# Mutating a minibinder against an Aquabacterium protein

The target was an unannotated protein from Aquabacterium sp.

Target sequence: MIGLTKTAALEYAASGTRESGGVTVNAICPGWVETSLIEPQIQARVDIFNGDRAAGIADLLAEKQPSRRMSLPAEIGAVAVFLCSPLAHNITGVSIPVDGGWTAQ

Starting binder sequence: SLIEAFFGSNYEEIDVDDSVLLEAVENVIKRFLKVKEDGKVYALRKKSGSVLGLQFFLDKNGELEEIRVVNFPPPQ

All structures and outcomes below were computed, and none was confirmed by experiment.

## 1. E66→W + R68→L

On the binder's fourth strand, E66 lay against target M1 and A27, and R68 against M1. With both mutations in place, the target was predicted to be engaged about as well as by the starting parent sequence. W66 added target C29, while L68 only grazed V25 and N26. The pair was not kept.

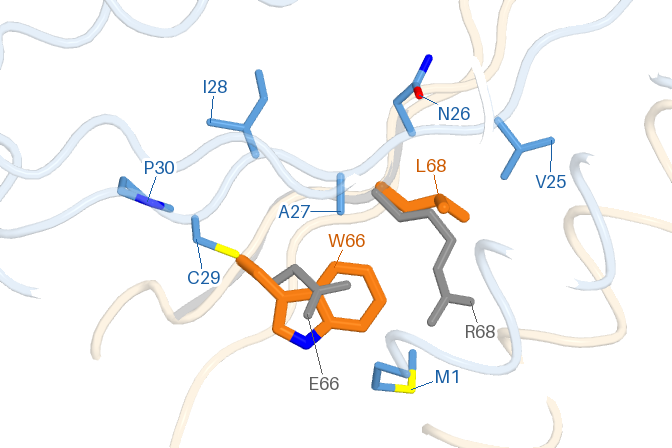
E66→W + R68→L near target M1, V25, A27 and C29, with old side chains gray, new ones orange and target residues blue. These views use one predicted model apiece and draw its polar contacts as dashes; the text counts only contacts that most of the models share.

## 2. V35→S + E66→W

Binder V35, in the second helix, had no steady target contact, while E66 touched target M1 and A27. Judged against the parent sequence, this variant's predicted hold was firmer, and it became the new parent sequence. S35 brushed target L4, W66 reached C29, and binder R68 now hydrogen-bonded to target T5 and the M1 backbone. Broader packing and those bonds may have helped, but neither mutation was tested alone.

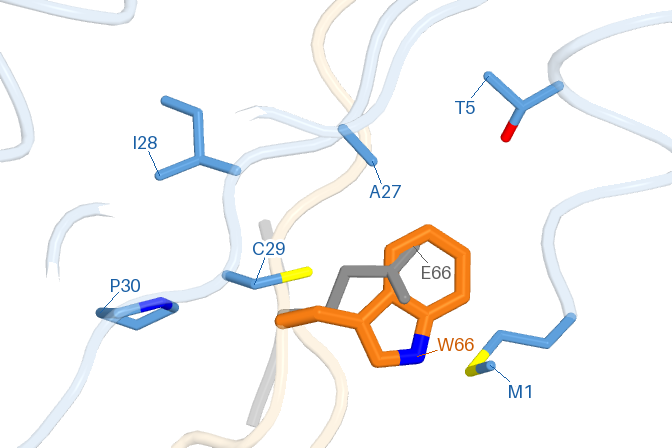
E66→W beside target M1, A27 and C29.

## 3. V28→I + W66→A

Binder V28, in the second helix, met target Y12, and W66 covered M1, A27 and C29. Modelled engagement after these mutations was comparable, and the parent sequence stayed. I28 kept its contact, whereas A66 only skimmed the surface. Binder E37 and F57 moved against target M1, possibly compensating for the missing ring.

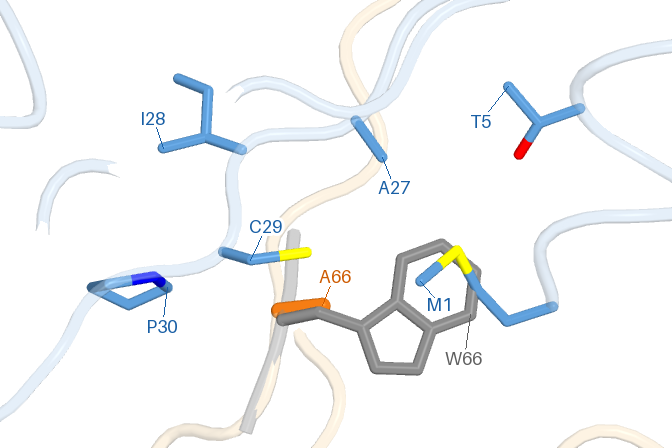
W66→A beside target M1, A27 and C29.

## 4. L58→I

Binder L58, on the third strand, grazed target L37. Given isoleucine, binding was expected to be essentially unaltered, and the mutation was dropped. I58 sat more fully against L37, apparently a contact of little value.

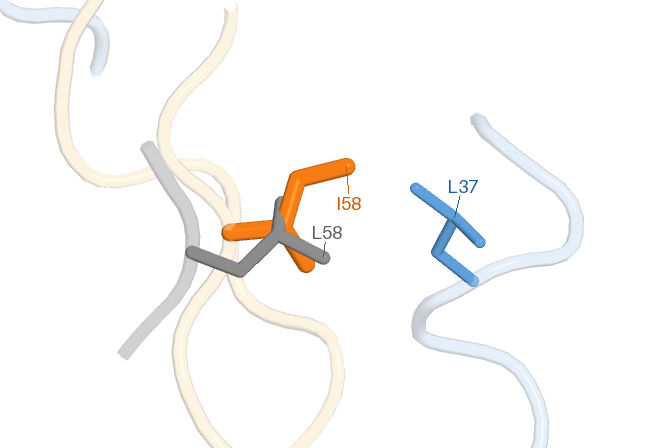
L58→I next to target L37.

## 5. N71→T

Binder N71, on the fourth strand, paired backbones with target T24, hydrogen-bonded to the G22 backbone and touched C84. With threonine in place, predicted engagement matched that of the parent sequence, which was retained. T71 preserved those interactions and added hydrogen bonding to target T24 and contact with L83. Binder K46 lost its bond to the target C84 backbone, perhaps offsetting the additions.

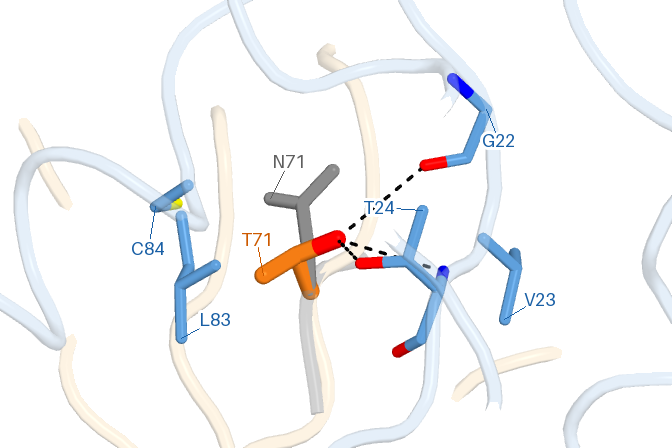
N71→T among target G22, T24, L83 and C84.

## 6. N71→W

Binder N71, with its links to target G22, T24 and C84, next became tryptophan. The modelled hold was neither firmer nor looser, so asparagine stayed. W71 lost the G22 bond but kept the backbone pairing and rested on target C84 and S85, suggesting that the G22 bond was dispensable.

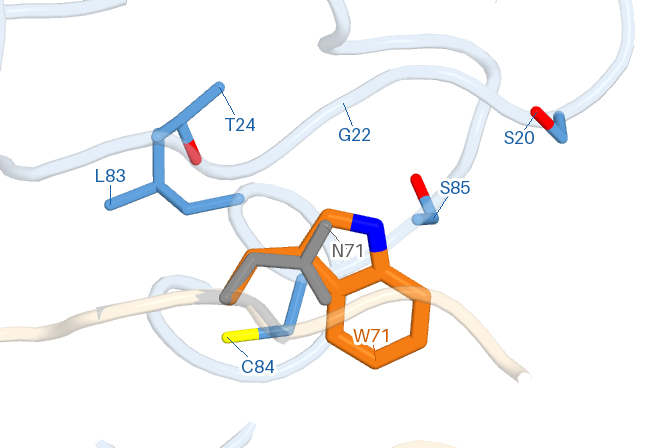
N71→W near target G22, T24, C84 and S85.

## 7. F6→A

Binder F6, in the first helix, nestled against target T35, P73 and I76. Alanine reduced predicted engagement and was rejected. A6 reached only P73, probably because a methyl group could not cover the largely nonpolar patch that the ring had occupied.

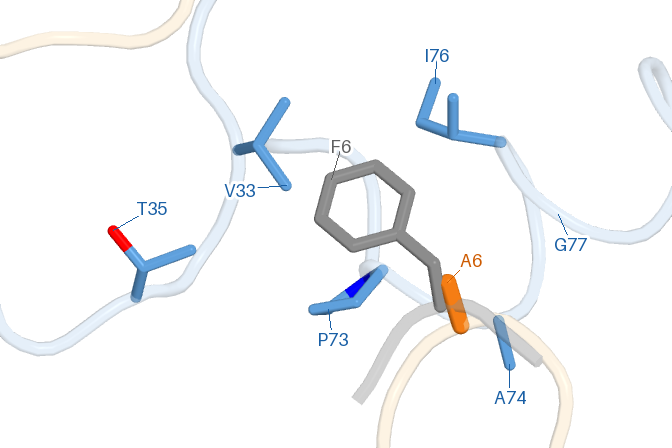
F6→A facing target T35, P73 and I76.

## 8. L58→F

Binder L58, lightly touching target L37, was enlarged to phenylalanine. Expected binding was about the same, and the parent sequence stood. Like isoleucine, F58 made fuller contact with L37, again suggesting that extra packing there offered little.

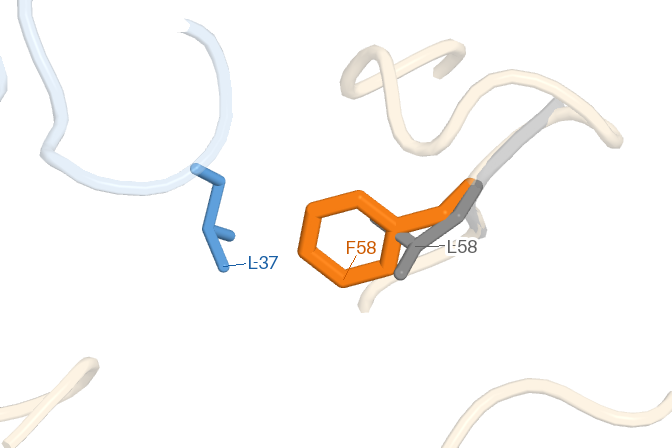
L58→F next to target L37.

## 9. F32→S + K46→R

Binder F32, in the second helix, touched target L4, and K46, on the second strand, bonded to the C84 backbone. With both replaced, the target was predicted to be engaged about equally well, and neither mutation was kept. S32 just brushed L4, while R46 leaned on target V81. Either the old contacts mattered little or new ones, including a hydrogen bond from binder N27 to target Y12, compensated.

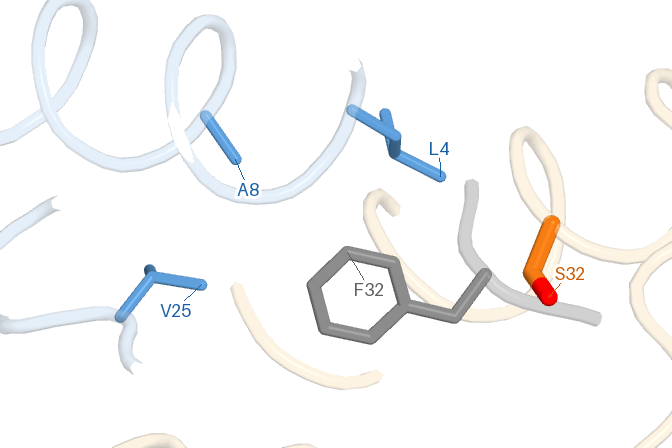
F32→S near target L4, A8 and V25.

## 10. E63→H + R68→V

Binder loop residue E63 touched target W32 and hydrogen-bonded to Q41. Binder R68 bonded to target M1 and T5 and lay against L4 and V25. This variant's predicted hold was looser than the parent sequence's, and it was discarded. H63 bonded to the target G31 backbone and met W32 and W102, while V68 made only glancing contacts. Either mutation could have caused the decline.

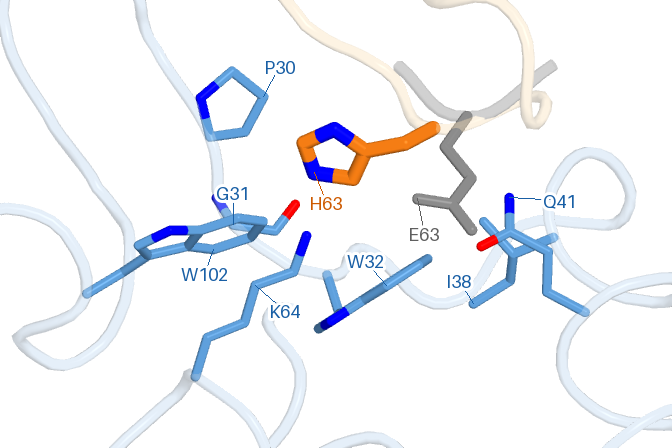
E63→H among target G31, W32, Q41 and W102.

## 11. R68→D

Binder R68 was replaced alone, removing the side chain that reached target M1, L4, T5 and V25. Computed engagement fell sharply, and the parent sequence stayed. D68 scarcely reached target T5, N26 and A27, and binder R31 and F32 lost their packing against target L4. A short, charged side chain was probably costly to place beside this largely nonpolar surface.

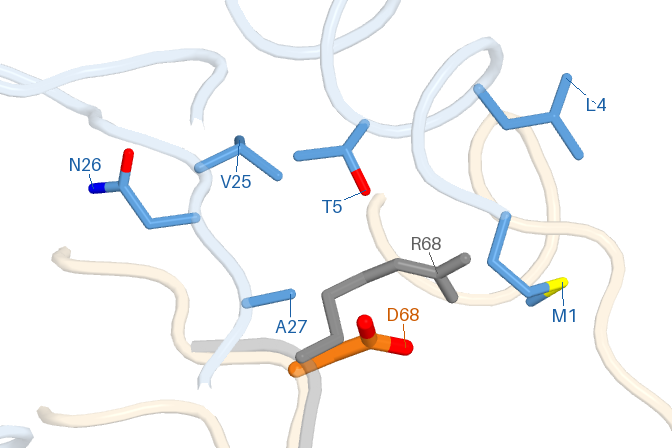
R68→D near target M1, L4, T5 and V25.

## 12. I67→E + R68→K

Binder I67 paired backbones with target I28, next to R68 and its bonds to target M1 and T5. Given these mutations, expected binding was greatly diminished, and both were rejected. E67 touched M1 but lost the pairing, and K68 only grazed target V25 and N26. Disrupted strand pairing was a plausible cause, although the mutations were not separated.

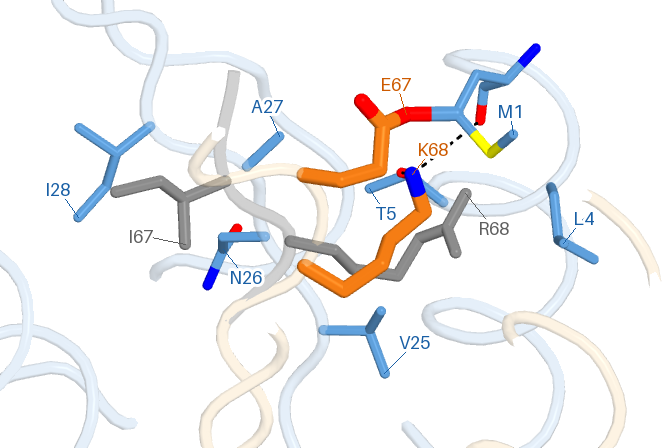
I67→E + R68→K beside target M1, V25, N26 and I28.

## 13. I67→V + R68→I

The same binder pair, I67 opposite target I28 and R68 bonded to M1 and T5, received nonpolar replacements. With these in place, the target was predicted to be engaged worse than by the parent sequence, which remained. V67 kept the pairing, while I68 met target M1 and A27 but left V25. Isoleucine, like valine, branches close to the backbone, a shape that may have suited position 68 poorly, though V67 could also have contributed.

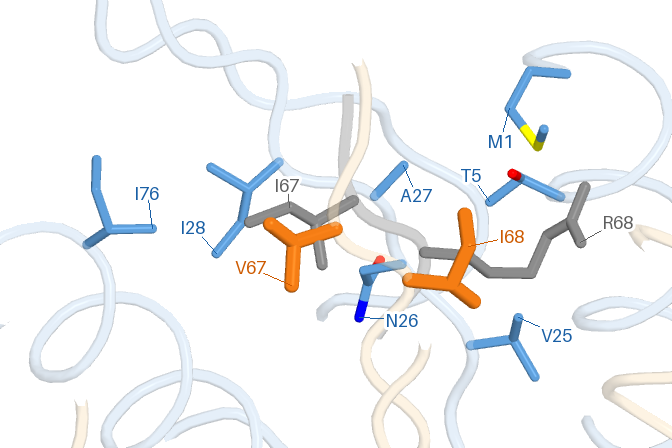
I67→V + R68→I beside target M1, V25, A27 and I28.

## 14. V69→F

Binder V69 paired backbones with target N26 and tucked against I28 and A80. The phenylalanine variant's modelled hold was far looser, so valine stayed. F69 kept the pairing and spread onto target A27, L83 and C84, but binder W66 lost A27 and R68 lost V25. The ring probably crowded a snug site and displaced its neighbors, so touching more residues did not mean fitting better.

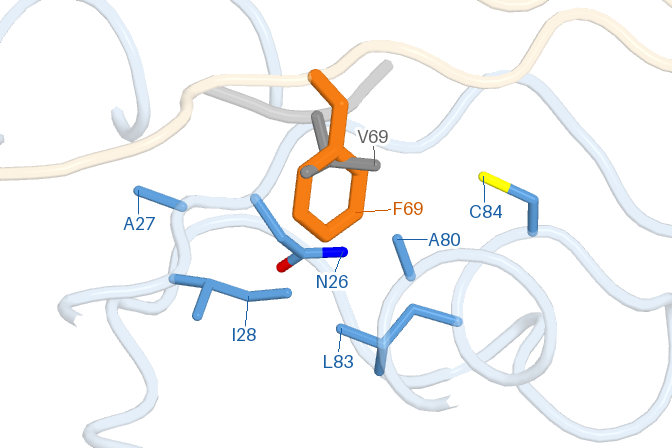
V69→F among target N26, I28, A80, L83 and C84.

## 15. L2→N

Binder L2, in the first helix, brushed target L37. Asparagine left predicted engagement comparable and was not adopted. N2 had no steady target contact, suggesting that this position contributed little.

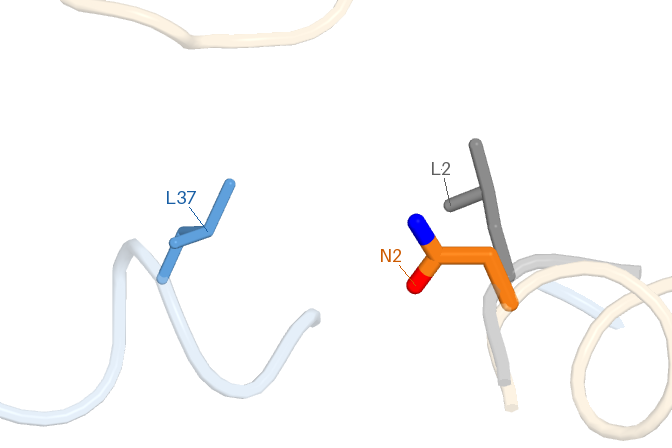
L2→N near target L37.

## 16. N71→L

Binder N71, still contacting target G22, T24 and C84, became leucine. Expected binding was diminished, and the mutation was dropped. L71 kept the T24 pairing and C84 contact but lost the G22 bond. Tryptophan had lost that bond without penalty, so the contacts did not explain this result.

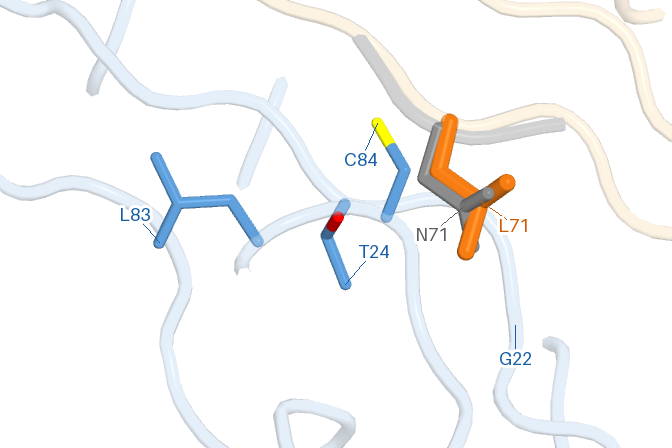
N71→L among target G22, T24 and C84.

## 17. V70→P

Binder V70, on the fourth strand, rested against target V25. With proline in place, predicted engagement was far worse, and the parent sequence was retained. The variant could not be placed reliably on the target. Proline lacks an amide hydrogen and restricts the backbone, so it probably distorted the strand between the pairing residues V69 and N71.

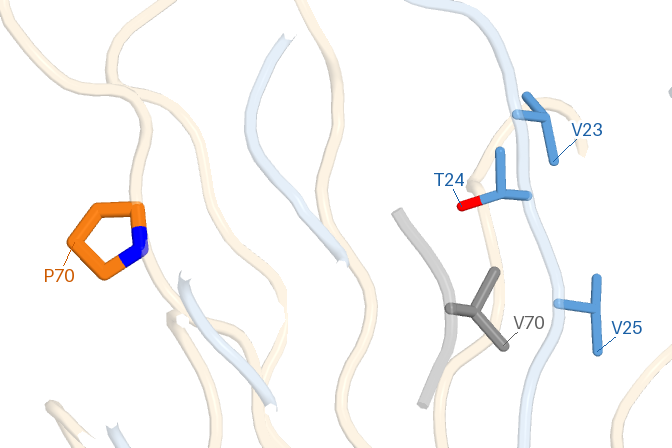
V70→P laid onto the parent sequence's pose, beside target V23, T24 and V25.

## 18. R68→L

Binder R68, bonded to target M1 and T5 and touching L4 and V25, became leucine. Judged against the parent sequence, the predicted hold was firmer, and the mutation was kept. L68 settled against target V25, and the pose shifted: binder F6 left target T35 and P73 for A8, Y12 and V25. Leucine may have preserved nonpolar contact while permitting a better overall fit, making arginine's hydrogen bonds unnecessary.

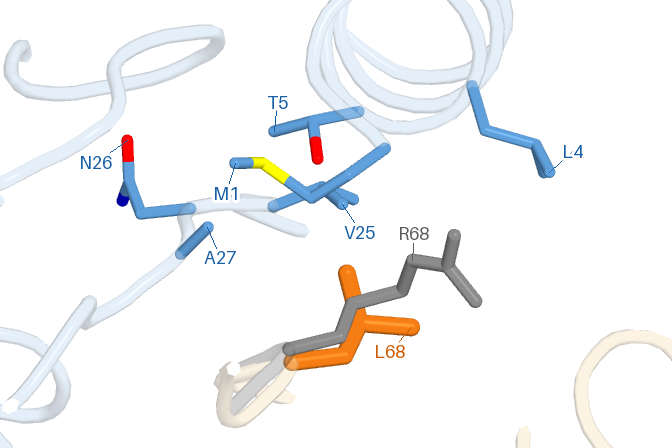
R68→L near target M1, L4, T5 and V25.

## The final design and what the target wants

The best design was variant 18, carrying V35→S + E66→W + R68→L, and it was predicted to bind far better than the start.

Final binder sequence: SLIEAFFGSNYEEIDVDDSVLLEAVENVIKRFLKSKEDGKVYALRKKSGSVLGLQFFLDKNGELEWILVVNFPPPQ

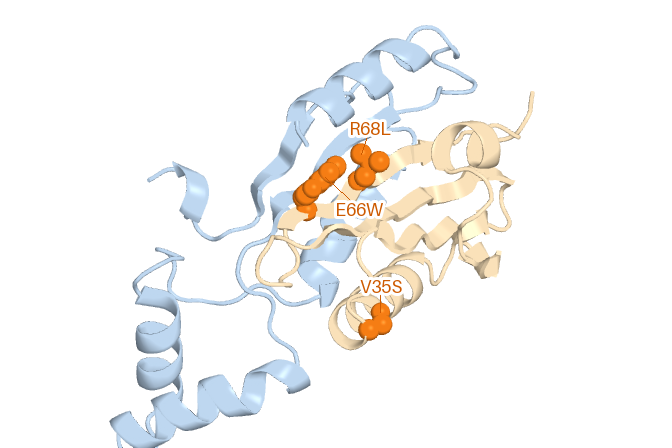
The final complex, with the target pale blue, the binder pale orange and side chains that differ from the start as orange spheres.

Variant 1 lacked only V35→S and had shown no predicted gain. Serine therefore mattered alongside W66 and L68, although direct contacts did not explain why.

In the confidently modelled final interface, the binder's second helix had changed partners. Its L21, L22, V25 and I29 covered the target helix from P73 to V81, while its L33 met target V33 and T35.

Above all, the predictions favored an intact fourth strand, with binder I67, V69 and N71 pairing backbones with target I28, N26 and T24. They favored compact nonpolar side chains at binder positions 67, 69 and 70, and leucine at 68 together with serine at 35. Tryptophan at 66 covered target M1, A27 and C29 but was not shown to be essential. Position 71 accepted asparagine, threonine or tryptophan, and position 6 preferred phenylalanine to alanine, although these comparisons preceded the shift in pose.

In that earlier pose, the predictions most strongly disfavored proline at binder position 70, a bulky ring at 69, aspartate at 68, and glutamate at 67 combined with lysine at 68.